Scientist: The target is a lipid/polyisoprenoid-binding YceI-like domain-containing protein from Brevundimonas.

Target sequence: MRRWIIAGAAALAVAACERQTAEPPVDAEAVEAEGAGATEHLSGFSHEISQDVSGYYMPATPVEAGTWRLTNISILPQSDMAAWEGGQRGDVYGPIMIEFDDTASPTGVNELGQQHHMVTARVLPEAYEITDTRVRFRGRSPNVGMVTLDAELDGDALGLARRNLGSSESPVLTGTLTVGDRTFEGQSFRWWMGD

Starting nanobody, numbered sequentially along the chain: QWQLVESGGGLVQAGGSLRLSCTASGFTFSKFDMGWYRQTAGNEREWVALISTDGEPFYADSVKGRFTISRDNAKNTVYLQMNSLKPEDTAVYYCTANKYPKRGFLAIQYWGQGTPVTVSS

Colleague: All structures and outcomes here are computed predictions, with no experimental confirmation.

Scientist: True or false: the binder's Ala107→Val mutant would outperform the starting design.

Colleague: False, it is predicted to underperform. Ala107, in CDR3, hydrogen-bonds through its backbone to target Arg122. Valine branches close to the backbone and may crowd that pairing, though the mutant cannot be placed reliably. The starting design remains the incumbent.

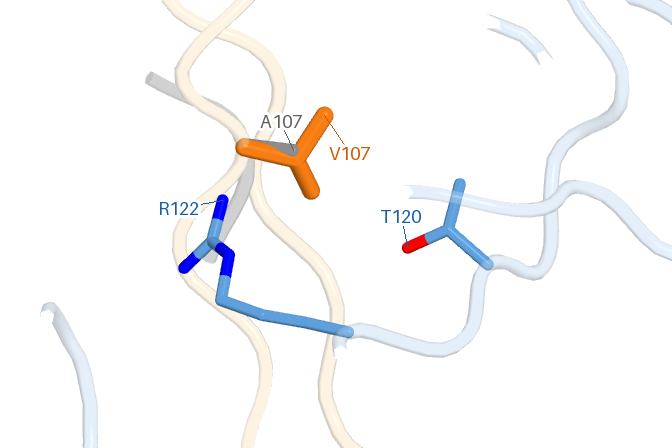
Ala107→Val near target Thr120 and Arg122, with the old side chain gray, the new one orange and target residues blue. Dashes in these pictures mark polar contacts in a single prediction; the description keeps to bonds found in a majority of the models.

Scientist: Would the binder bind better or worse after Arg103→Gly/Gln109→Asp?

Colleague: Far worse, by prediction. In the incumbent's CDR3, Arg103 forms a salt bridge with target Asp195. Gln109 lies against target Thr120 and Ala121 and hydrogen-bonds to Thr120 and the Arg122 backbone. The mutant has no dependable structure, and this pair alone cannot tell us which mutation does the damage.

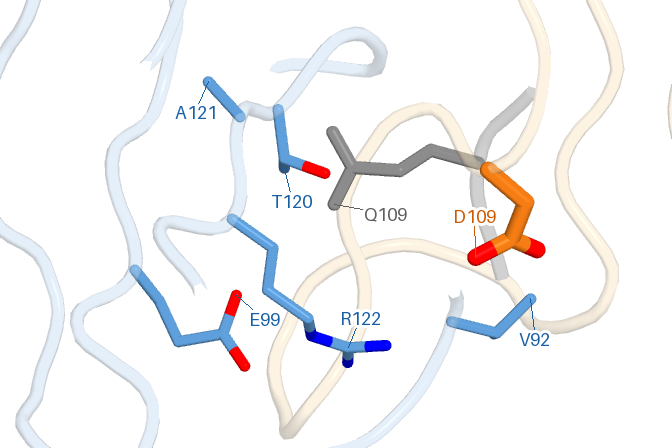
Gln109→Asp with target Val92, Glu99, Thr120, Ala121 and Arg122.

Scientist: Before I put Asp33→Lys/Gln109→Tyr on the order sheet, does it hurt binding?

Colleague: Yes, predicted binding suffers badly. Asp33, in CDR1, rests against target Met118, and lysine brings more length and the opposite charge. Tyrosine replaces the slim amide of binder Gln109 with a bulky ring. Either could disrupt the fit, and the new contacts are uncertain.

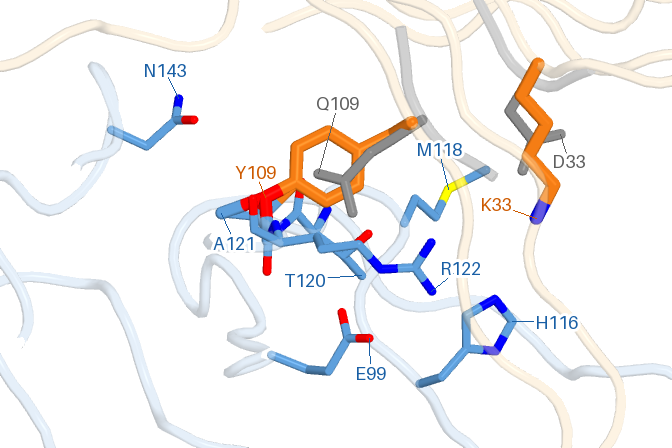
Asp33→Lys/Gln109→Tyr with target His116, Met118, Thr120, Ala121 and Arg122.

Scientist: Does Gln109→Asp alone leave affinity intact?

Colleague: No, predicted affinity drops sharply, so this mutation is damaging even without Arg103→Gly. No clear binding mode emerges, but chemistry suggests a reason. Aspartate is shorter than glutamine and its charged side chain cannot donate hydrogen bonds, so it probably cannot link target Thr120 and the Arg122 backbone.

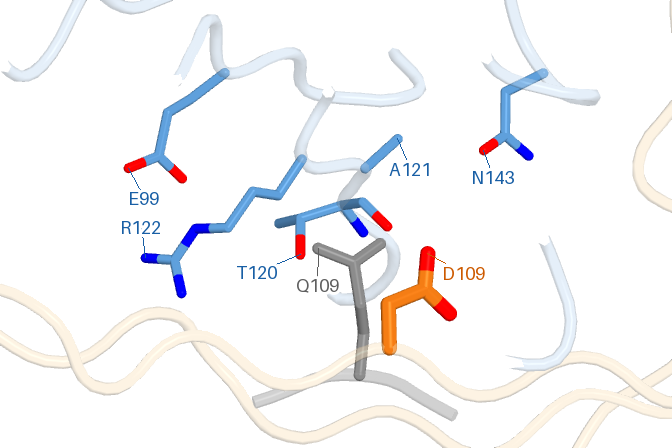
Gln109→Asp with target Glu99, Thr120, Ala121, Arg122 and Asn143.

Scientist: True or false: Leu50→Met/Ile108→Tyr would outperform the incumbent.

Colleague: False, it is expected to underperform. Leu50, in CDR2, sits against the nonpolar target residues Pro106 and Met118, while Ile108, in CDR3, only grazes target Tyr93. A more flexible methionine or a larger tyrosine might fit less well, but the mutant's placement is too uncertain to say which.

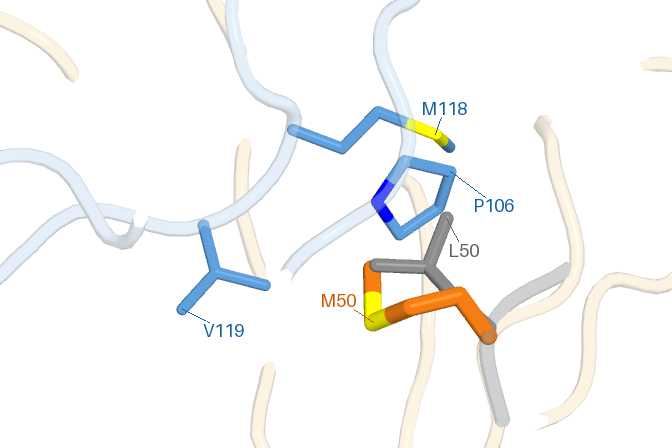
Leu50→Met with target Pro106, Met118 and Val119.

Scientist: Would binding be better or worse after Arg103→Gly on its own?

Colleague: Neither, it is predicted to be similar. The salt bridge to target Asp195 disappears, and glycine merely brushes that residue, Asn110, Leu112 and Gln114. The binder shifts: its Gln1 and Trp2 gain contact with target Asp91, while its Trp47 and Tyr100 lose target Ala104 and Asn110, respectively. The bridge seems dispensable, perhaps because the new contacts compensate. The incumbent keeps Arg103.

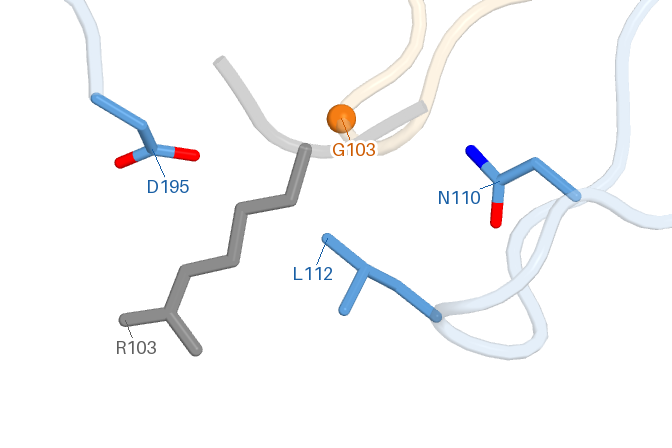
Arg103→Gly with target Asn110, Leu112 and Asp195, the old binder laid onto the new pose.

Scientist: Before I order Ala107→Leu/Gln109→Glu, does it hurt binding?

Colleague: Yes, modelled binding suffers, and no trustworthy arrangement appears. Both original residues hydrogen-bond with target Arg122. Glutamate keeps glutamine's length but trades its hydrogen-bond donor for a negative charge, while leucine adds bulk beside a backbone contact. Either could be responsible.

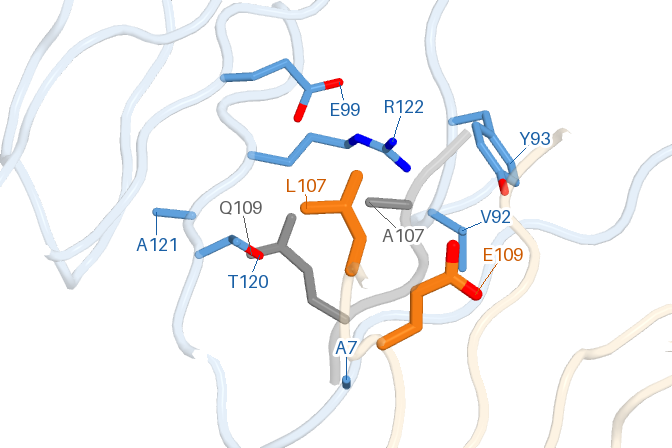
Ala107→Leu/Gln109→Glu with target Tyr93, Glu99, Thr120, Ala121 and Arg122.

Scientist: Does Gln109→Ile leave affinity intact?

Colleague: No, computed affinity falls steeply. Isoleucine's side chain cannot hydrogen-bond to target Thr120 or the Arg122 backbone. Its actual contacts are unresolved, but a large loss with an uncharged residue suggests that the amide itself matters.

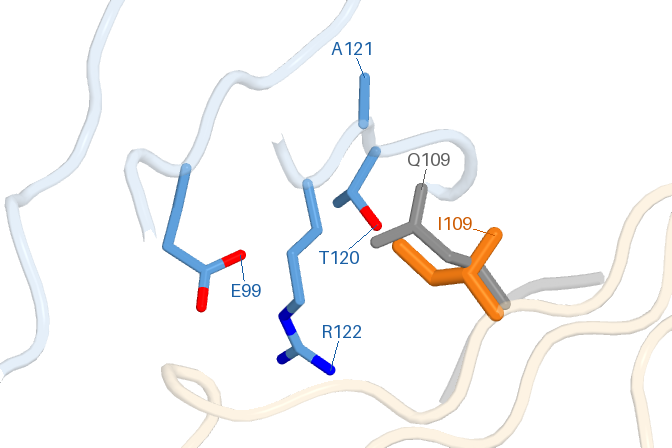
Gln109→Ile with target Glu99, Thr120, Ala121 and Arg122.

Scientist: True or false: Leu50→Phe/Arg103→Ser would beat the incumbent.

Colleague: False, it is predicted to fall far behind, with no settled position on the target. Phenylalanine may be too broad for leucine's place against target Pro106 and Met118, and serine cannot form the salt bridge to Asp195. Since binder position 103 tolerates glycine, I suspect the phenylalanine, but neither mutation is isolated.

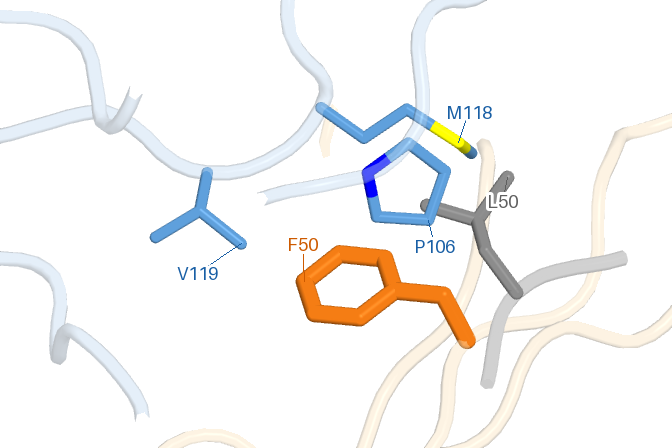
Leu50→Phe with target Pro106, Met118 and Val119.

Scientist: Better or worse after Leu50→Tyr/Ala107→Tyr?

Colleague: Much worse, the prediction says. Large rings replace both the leucine beside target Pro106 and Met118 and the alanine whose backbone meets Arg122. Crowding at either site is plausible, though there is no reliable complex to check.

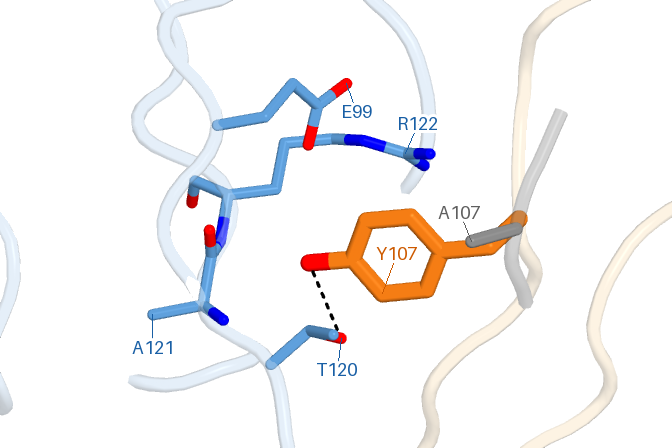
Ala107→Tyr with target Glu99, Thr120, Ala121 and Arg122.

Scientist: Before Lys102→Tyr goes on the order sheet, does it hurt binding?

Colleague: Yes, expected binding suffers severely. Lys102, in CDR3, leans on Glu111 in a target loop. A flexible, positive side chain may suit that acidic neighbour better than a rigid ring. Still, no salt bridge is modelled there and the mutant's geometry is uncertain, so the contacts do not explain the size of the loss.

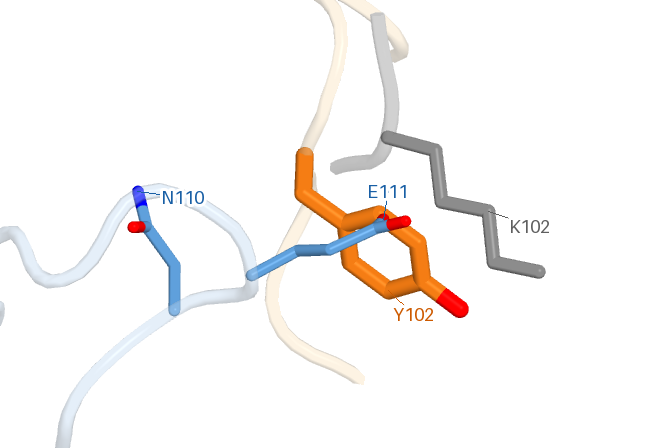
Lys102→Tyr with target Asn110 and Glu111.

Scientist: Does Ile108→Leu leave affinity unchanged?

Colleague: No, predicted affinity actually increases. Where isoleucine only skims target Tyr93, leucine settles against it, and binder Asn98 gains a hydrogen bond to the target's Thr120 backbone. The two side chains are equal in size, so moving the branch outward probably improves the fit to the ring. This mutant becomes the incumbent.

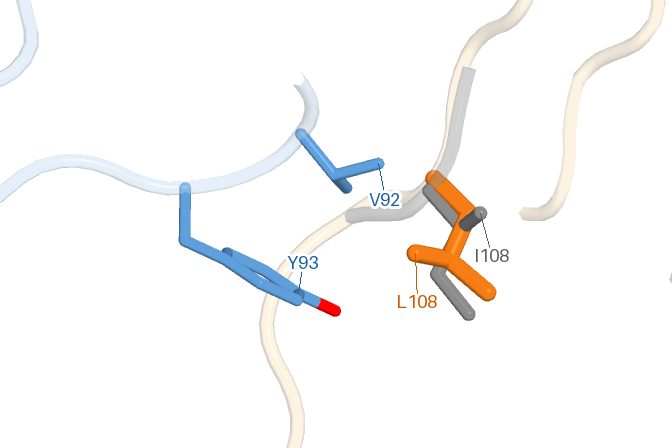
Ile108→Leu with target Val92 and Tyr93.

Scientist: True or false: adding Leu50→Ile would outperform this incumbent.

Colleague: False, it is modelled to underperform. Isoleucine keeps the contacts with target Pro106 and Met118 and adds Val119. Binder Leu106 also reaches target Met97, and binder Gln109 gains a hydrogen bond to the target's Thr120 backbone. However, Gln109 loses target Ala121, binder Tyr100 loses target Asn110, and binder Trp2 loses a hydrogen bond to target Asp91. These scattered losses may outweigh the gains. Leu50 stays.

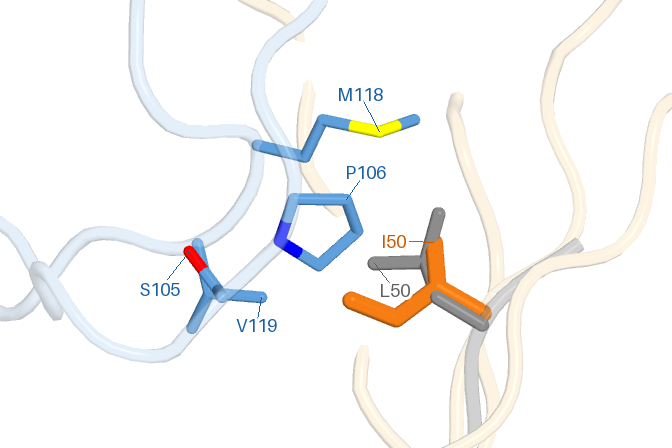
Leu50→Ile with target Ser105, Pro106, Met118 and Val119.

Scientist: Would the binder do better or worse after Asn98→Gln/Tyr100→Arg?

Colleague: Better, according to the prediction. In CDR3, Gln98 keeps asparagine's contact with target Val119 and its hydrogen bond to the Thr120 backbone, and adds one to the Thr120 side chain. The old Tyr100 lies against target Asn110 and His116. Arg100 gives up Asn110, keeps His116, reaches Thr120, hydrogen-bonds to the His117 backbone and forms a salt bridge with Asp101. Elsewhere, binder Tyr37 gains contact with target Trp68, and binder Phe105 with target Met58 and Asn72.

Long polar side chains appear to reach partners on these target strands that the old ones miss, although neither mutation can take the credit alone. Both join Leu108 in the new incumbent.

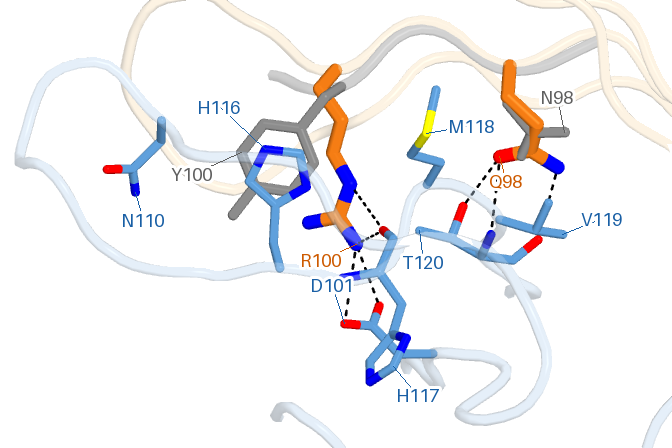
Asn98→Gln/Tyr100→Arg with target Asp101, His116, His117, Val119 and Thr120.

Scientist: Before I order Phe58→His/Phe105→Asn, does it hurt binding?

Colleague: Yes, computed binding weakens. Phe58, in CDR2, covers target Pro106 and Met118, whereas histidine keeps only Pro106. Phe105, in CDR3, nestles among target Tyr56, Met58, Asn72 and Trp192, whereas asparagine keeps only Tyr56. Binder Leu50 also loses target Pro106. Smaller, more polar side chains probably cover these largely hydrophobic patches poorly, though each mutation's share is unknown.

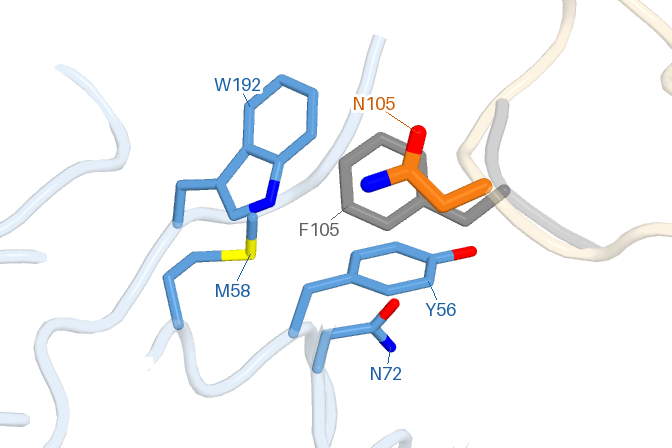
Phe105→Asn with target Tyr56, Met58, Asn72 and Trp192.

Scientist: Does Gln98→Ser/Gln109→Glu leave affinity intact?

Colleague: No, predicted affinity plunges, and the binder finds no convincing orientation. Both of the incumbent's glutamines hydrogen-bond to target Thr120. Serine may be too short to reach it, and glutamate lacks the amide that also engages the target's Arg122 backbone.

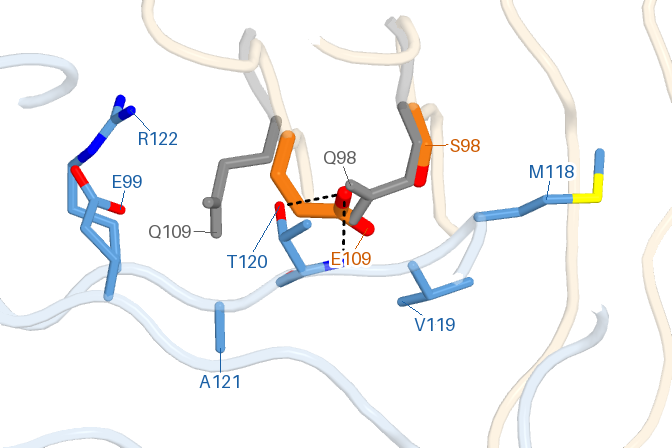
Gln98→Ser/Gln109→Glu with target Glu99, Val119, Thr120, Ala121 and Arg122.

Scientist: True or false: Gln98→Phe/Gln109→Leu would outperform the incumbent.

Colleague: False, it is expected to do far worse. Neither new side chain can make the glutamines' hydrogen bonds along the target strand carrying Thr120 and Arg122. The replacement contacts are unclear, but hydrophobic bulk seems a poor substitute for this polar pair.

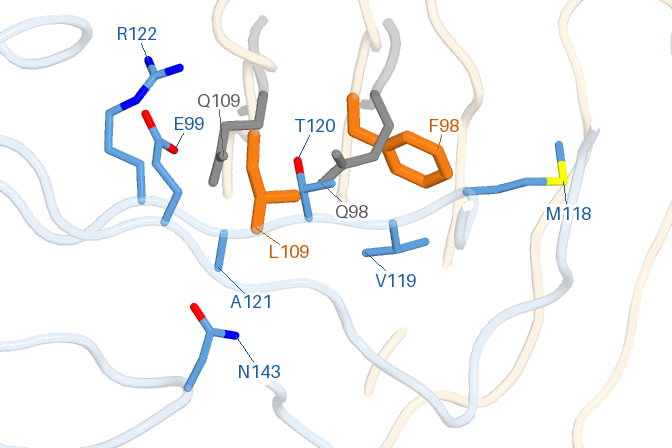
Gln98→Phe/Gln109→Leu with target Val119, Thr120, Ala121, Arg122 and Asn143.

Scientist: Would binding be better or worse after Ser52→Trp?

Colleague: Far worse, as modelled. Ser52, in CDR2, makes only glancing contact with target Met118. A light contact need not mean spare room, and tryptophan may simply not fit, although the mutant complex is too uncertain to confirm a clash.

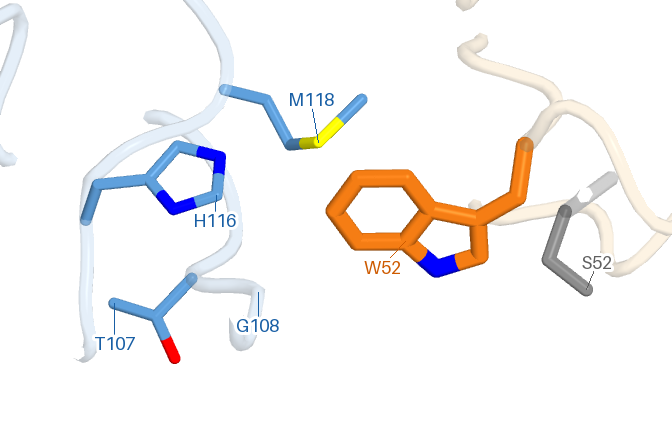
Ser52→Trp with target Thr107, Gly108, His116 and Met118.

Scientist: Which design ranks highest overall?

Colleague: The one carrying Asn98→Gln/Tyr100→Arg/Ile108→Leu. It is predicted to bind far better than the start, with a confidently modelled interface.

Its sequence: QWQLVESGGGLVQAGGSLRLSCTASGFTFSKFDMGWYRQTAGNEREWVALISTDGEPFYADSVKGRFTISRDNAKNTVYLQMNSLKPEDTAVYYCTAQKRPKRGFLALQYWGQGTPVTVSS

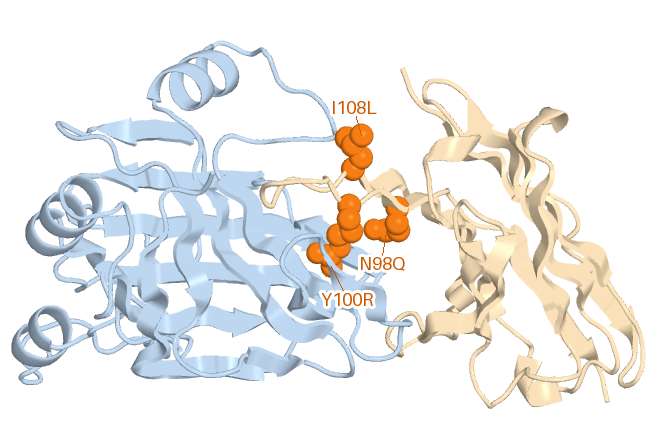
The whole final complex, with the target pale blue, the binder pale orange and the side chains that differ from the start as orange spheres.

Scientist: What does this target want from a binder?

Colleague: The predictions favor long polar side chains in CDR3 facing the target stretch from His116 to Arg122. That means glutamines at binder positions 98 and 109, hydrogen-bonding around target Thr120, and arginine at 100, reaching target Asp101. Gln109 has the clearest support, while Gln98 and Arg100 are supported as a pair.

Around that centre, they favor hydrophobic residues of matching shape: binder Leu108 against target Tyr93, binder Leu50 and Phe58 over target Pro106 and Met118, and binder Phe105 beside target Tyr56 and Trp192. The binder's framework residues Tyr37, Arg45, Trp47 and Trp111 also make contact, but no mutant tests them.

They also favor keeping binder Ser52 and Ala107 small and retaining Lys102, whereas the Arg103 salt bridge appears optional. They argue against removing the amide at 109, adding bulk at 52 or 107, making both phenylalanines polar, and treating leucine and isoleucine as interchangeable: at both 50 and 108, leucine is predicted to serve better.